The starting design was an antibody Fv that sat against a largely helical face of PCC1, a subunit of the EKC/KEOPS complex from Saccharomyces cerevisiae. All three heavy-chain CDR loops met the target, along with CDR-L1 and CDR-L3 of the light chain. Every structure and binding change described here is a computational prediction, not a measurement.

Target sequence: MTSKREKSLDHTLELKIPFETERQATIATKVLSPDPILKPQDFQVDYSSEKNVMLVQFRSIDDRVLRVGVSSIIDSIKTIVEAMDVLS

Starting design: VH: QVQLVQSGAEVKKPGSSVKVSCKASGGTSKAYAISWVRQAPGQGLEYLGYILILIGRTRYNQKFKGRVTITADKSTSTAYMELSSLRSEDTAVYYCARSLIFDEDGNYFDYWGQGTMVTVSS VL: DVVMTQSPLSLPVTLGQPASISCRSSQSLDDSYDNNDLYWFQQRPGQSPRRLIYKISNLDSGVPDRFSGSGSGTDFTLKISRVEAEDVGVYYCMQANLLSATFGQGTKLEIK

Binder residues carry H: or L: for the heavy or light chain, and target residues have no prefix. Numbering runs sequentially along each chain rather than following an antibody scheme.

H:F102 in CDR-H3 lay in a hydrophobic patch formed by I27 and V31 on one target helix and I80, A83 and M84 on another. Along that second helix, H:A31 rested on A83, H:L54 on T79, and H:I55 on S76 and T79. H:R57 and H:R59 hydrogen-bonded to the backbone from K30 to S33, where the first helix gave way to a loop. From the light chain, L:D34 formed a salt bridge with K30, and L:L98 leaned against I27 and K30. Each variant was built on, and compared with, the best design so far, called the template.

With H:F102L, L:S32F and L:N35L together, predicted binding improved greatly. The smaller H:L102 kept V31, I80 and M84 while giving up I27 and A83. In CDR-L1, L:S32 had made no lasting contact, whereas the phenylalanine lay against E22 and R23. L:N35 had only grazed R23, but the leucine settled among R23, T26, I27 and K30. Arginine and lysine have long hydrocarbon stems, which may explain how such a charged stretch could suit a leucine. Elsewhere, H:E104 gained a hydrogen bond to T21 and L:Y33 one to E22, while H:R57 left P34. This variant alone could not apportion the credit, and all three changes entered the template.

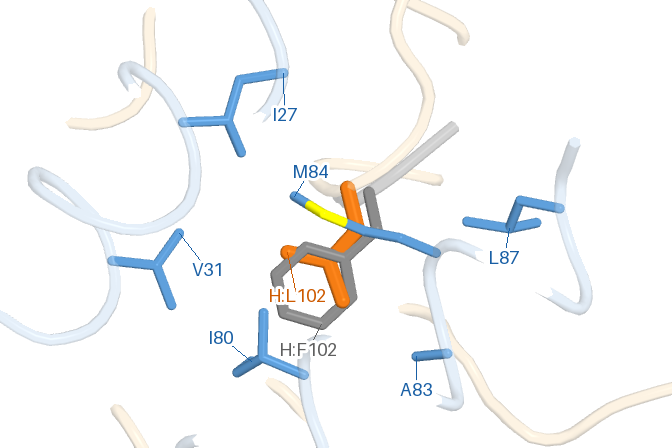
The H:F102L site, with the old side chain in gray, the new one in orange, and target residues including V31, I80 and M84 in blue. Dashes in these pictures mark polar contacts in a single prediction; the description keeps to bonds found in a majority of the models.

After L:D37N, the binder was predicted to bind slightly tighter. The aspartate in CDR-L1 had formed a salt bridge with R23, which the neutral asparagine only brushed, and H:R57 lost its hydrogen bond to the L32 backbone. These losses do not explain a gain. One possibility is that the salt bridge did not repay the cost of stripping water from the charged aspartate. The change was carried forward.

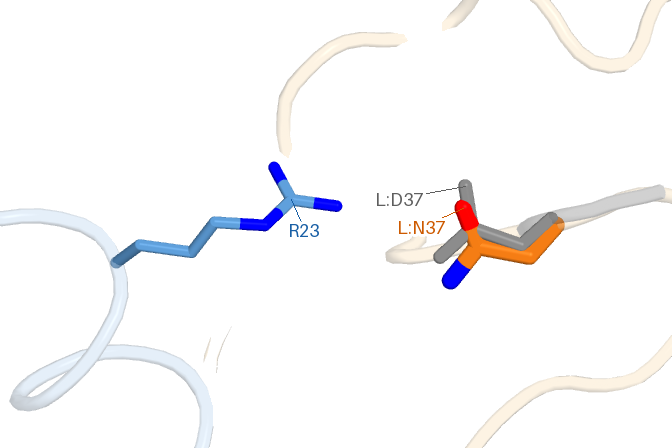
L:D37N beside the target's R23.

Relative to the template, L:L98V bound slightly better in the prediction. In CDR-L3, the leucine had reached I27, K30 and V31, while the shorter valine held K30 and V31 and let go of I27. Valine has less side-chain freedom to lose on binding, which might have offset its shorter reach, though the contacts alone do not show why it did better. It joined the template.

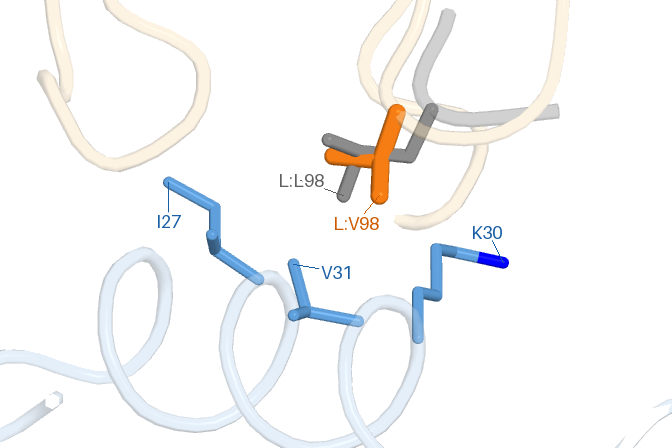
L:L98V with target residues I27, K30 and V31.

With H:I101V, L:F32N and L:V98Y in place, modelled binding was far weaker than for the template. H:I101 in CDR-H3 had skimmed I27 and V31, and the valine skimmed only I27. L:N32 lost the phenylalanine's hold on E22 and R23, and L:Y98 kept K30 but not V31. The backbone hydrogen bonds also shifted, with H:R57 trading V31 and S33 for L32 and H:R59 picking up V31, while H:K65 came against I37. This suggests that the binder had been nudged out of position, perhaps by the bulky tyrosine, but no single change could be blamed. None was kept.

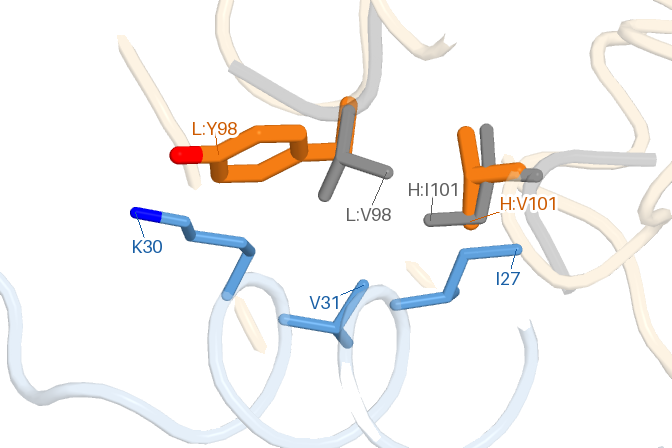
L:V98Y and H:I101V near target residues I27, K30 and V31.

Engineering H:L54Q into the template made it a slightly looser predicted partner for PCC1. The CDR-H2 leucine had rested against T79, which the glutamine hardly touched, and H:A31 lost a contact it had by then acquired with L87. A polar amide is plausibly a poorer match than leucine for the threonine's methyl group. The leucine stayed.

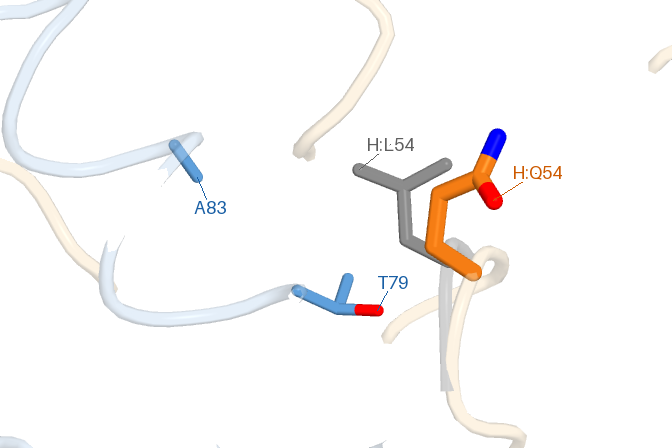
H:L54Q alongside the target's T79 and A83.

For the L:F32D variant, computed affinity stayed about level with the template. The aspartate made no lasting contact where the ring had met E22 and R23. Its neighbours loosened too, as L:Y33 came away from E22 and L:L35 from R23. That so little followed suggests these contacts added little net strength. The template was unchanged.

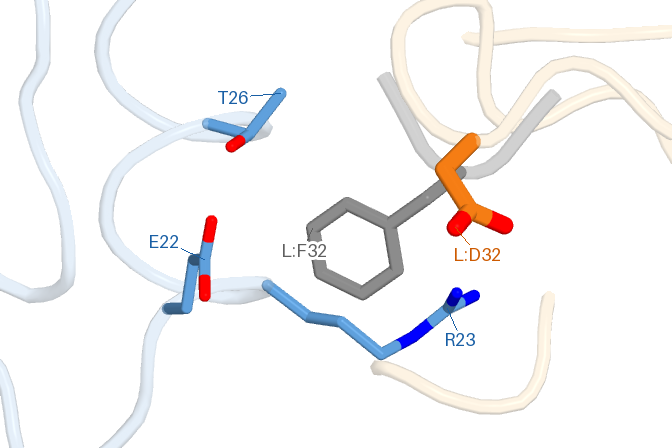
L:F32D with target residues E22, R23 and T26.

With H:D103W, predicted binding weakened slightly. The CDR-H3 aspartate had made only glancing contact with I27 and L87, whereas the tryptophan lay against L87 and S88 at the target's C-terminus. Meanwhile, H:A31 lost L87 and H:E104 lost Q24. The large ring may have won its contacts at the expense of existing ones, and it was not adopted.

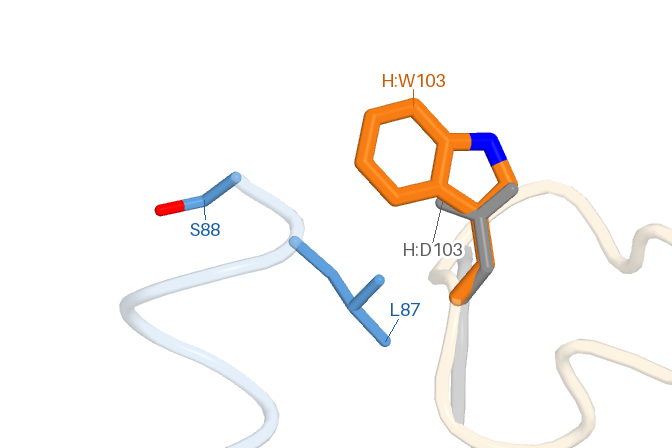
H:D103W next to the target's L87 and S88.

After L:F32H, the binder was expected to bind much as before. The histidine replaced the phenylalanine's packing against E22 and R23 with a hydrogen bond to E22. L:Y33 moved from E22 to T26 and K30, and L:L35 lost R23. It looked like an even exchange of contacts, and the template kept its phenylalanine.

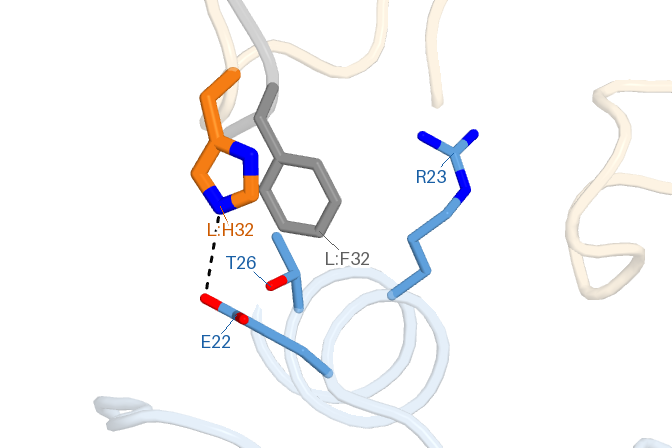
L:F32H shown with E22, R23 and T26 of the target.

Relative to the template, the variant combining H:A31G, H:I55L and L:L35G was predicted to bind worse. Without the alanine's methyl group, H:G31 only grazed A83 and L87. H:L55 met S76, T79 and I80, as the isoleucine had. L:G35 gave up the leucine's whole footprint on R23, T26, I27 and K30. H:R57 again slipped from V31 and S33 to L32, and H:R59 lost its bond to S33. Glycine both removes packing surface and makes a loop more flexible, so the glycines, especially L:G35, are reasonable suspects, although neither was tested alone. All three changes were dropped.

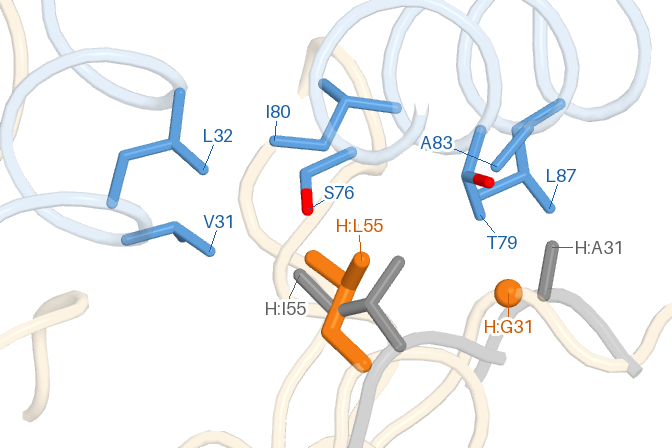
H:I55L and H:A31G with target residues including S76, T79, I80, A83 and L87.

With H:L52Y, L:F32Y and L:N37Y in place, computed binding was weaker than for the template. In CDR-H2, H:Y52 swapped the leucine's faint touch on V31 for an equally faint one on A83. L:Y32 left E22 but stayed against R23 and made a backbone hydrogen bond with it. L:Y37 also hydrogen-bonded to R23, which the asparagine had merely brushed. However, the backbone hydrogen bonds linking H:E104 to R23 and L:Y33 to K30 disappeared, as did the contact between H:A31 and L87. Making room for three tyrosines may have cost more than the new bonds returned. The variant was set aside.

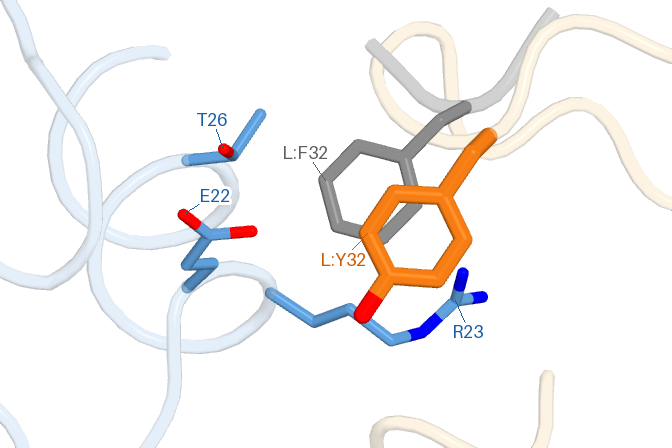
L:F32Y near target residues E22, R23 and T26.

Engineering L:D34W into the template left it an essentially unchanged partner in the prediction. This CDR-L1 aspartate, salt-bridged to K30 in the starting design, only skimmed it in the template, and the tryptophan did no more. L:Y33 lost E22 and L:L35 lost R23, again at no evident cost. The large side chain apparently found nothing to bury itself against, and the aspartate remained.

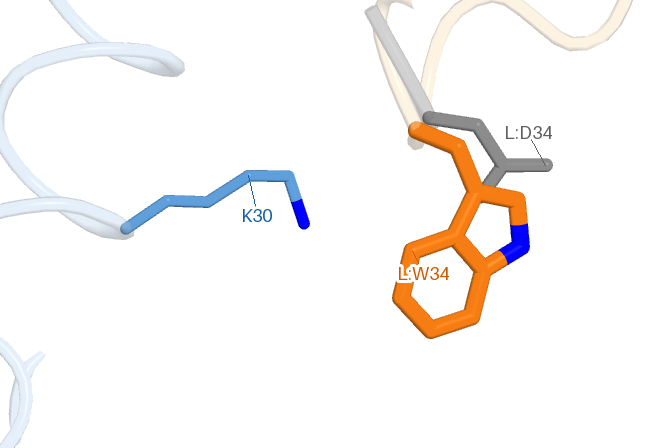
L:D34W beside the target's K30.

For the H:L54I variant, predicted affinity stayed roughly level. The isoleucine rested on T79 just as the leucine had. Nearby, H:R57 exchanged the S33 backbone for that of L32, H:R59 added a bond to V31, and H:A31 lost L87. Taken with the glutamine result, this suggests a mild preference for a nonpolar side chain here, with little regard for its branching. The change was not carried forward.

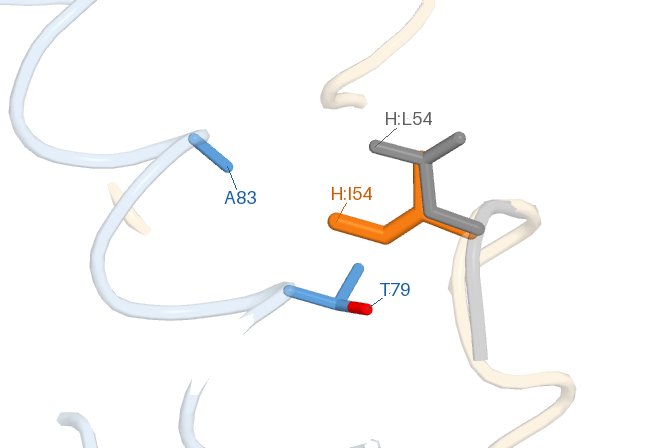
H:L54I with target residues T79 and A83.

With H:A31Y, modelled binding held about steady. The CDR-H1 alanine had sat against A83 and L87, and the tyrosine kept A83 while meeting V86 in place of L87. There was evidently room for a ring, but trading one hydrophobic neighbour for another seemed to bring no advantage. The alanine stayed.

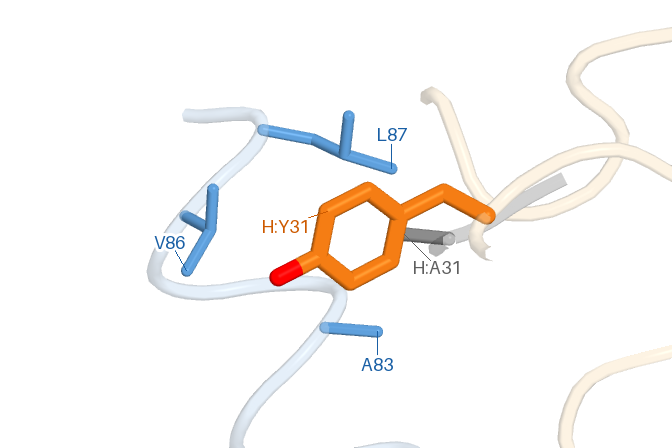
H:A31Y alongside the target's A83, V86 and L87.

After H:A31L, the binder was predicted to bind more loosely. The leucine kept the alanine's contacts with A83 and L87 and added V86, so the contacts do not explain the result. Nor does size alone, since the larger tyrosine had been tolerated. A branched side chain may fit less comfortably here than a methyl group or a flat ring. The change was discarded.

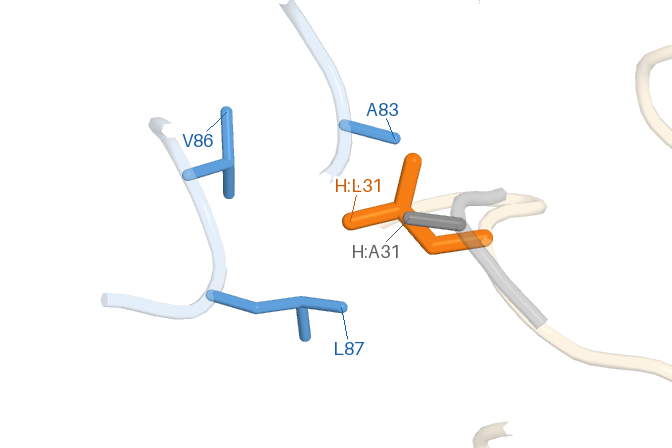
H:A31L with A83, V86 and L87 of the target.

Relative to the template, L:F32S was computed to bind about the same. Restoring the starting serine removed the ring's contacts with E22 and R23, and once more L:Y33 parted from E22 and L:L35 from R23. The phenylalanine was thus dispensable in this background. That points to H:F102L, L:N35L or both as the source of the first variant's large gain, though neither was isolated. The template stood.

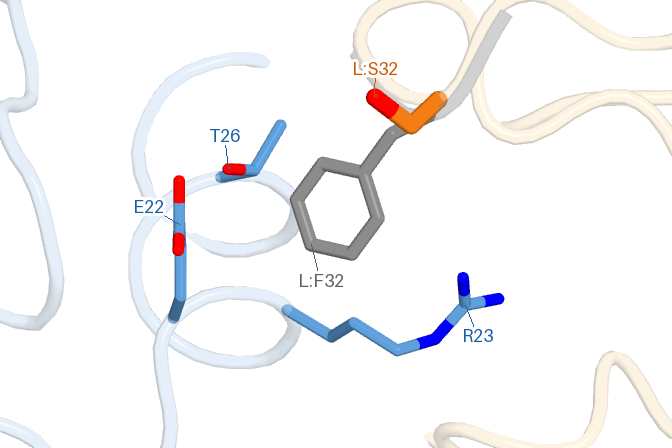
L:F32S with target residues E22, R23 and T26.

The best design overall carried H:F102L, L:S32F, L:N35L, L:D37N and L:L98V. It was predicted to bind far better than the starting design, and its interface was modelled with confidence.

Final design: VH: QVQLVQSGAEVKKPGSSVKVSCKASGGTSKAYAISWVRQAPGQGLEYLGYILILIGRTRYNQKFKGRVTITADKSTSTAYMELSSLRSEDTAVYYCARSLILDEDGNYFDYWGQGTMVTVSS VL: DVVMTQSPLSLPVTLGQPASISCRSSQSLDDFYDLNNLYWFQQRPGQSPRRLIYKISNLDSGVPDRFSGSGSGTDFTLKISRVEAEDVGVYYCMQANVLSATFGQGTKLEIK

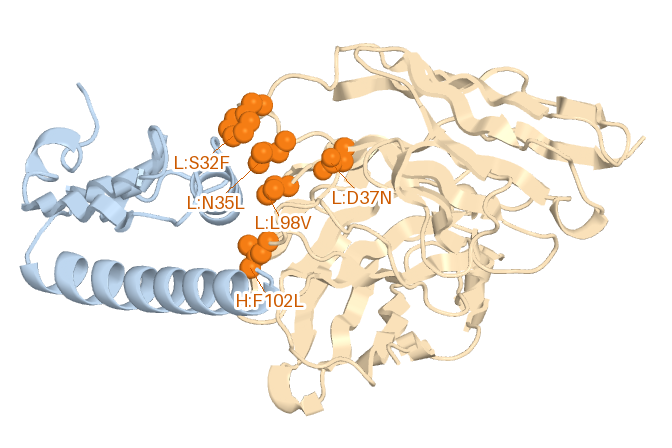
The whole final complex, with the target in pale blue, the binder in pale orange, and the side chains that differ from the start as orange spheres.

Against this face of PCC1, the predictions favor medium-sized aliphatic side chains spread over both helices. H:L102 met I80 and M84, and H:I55 covered S76, T79 and I80, with leucine or isoleucine at H:54 beside T79. On the other helix, L:L35 spanned R23, T26, I27 and K30, and a compact L:V98 met K30 and V31. Polar contacts framed this packing: H:R57 and H:R59 held the backbone at K30, V31 and S33, and H:E104 bonded to T21 and R23. Those three binder residues were never varied, so their importance is inferred from the structures.

The predictions also slightly favor neutral asparagine over aspartate at L:37, and alanine was sufficient at H:31. L:32 accepted aromatic, polar and acidic side chains alike, and L:34 tolerated tryptophan. They argue against leucine at H:31 and, more mildly, against glutamine at H:54 and tryptophan at H:103. Less certainly, because the changes came in groups, they discourage glycine at packing positions such as L:35, a bulky ring at L:98, and crowding tyrosines around R23.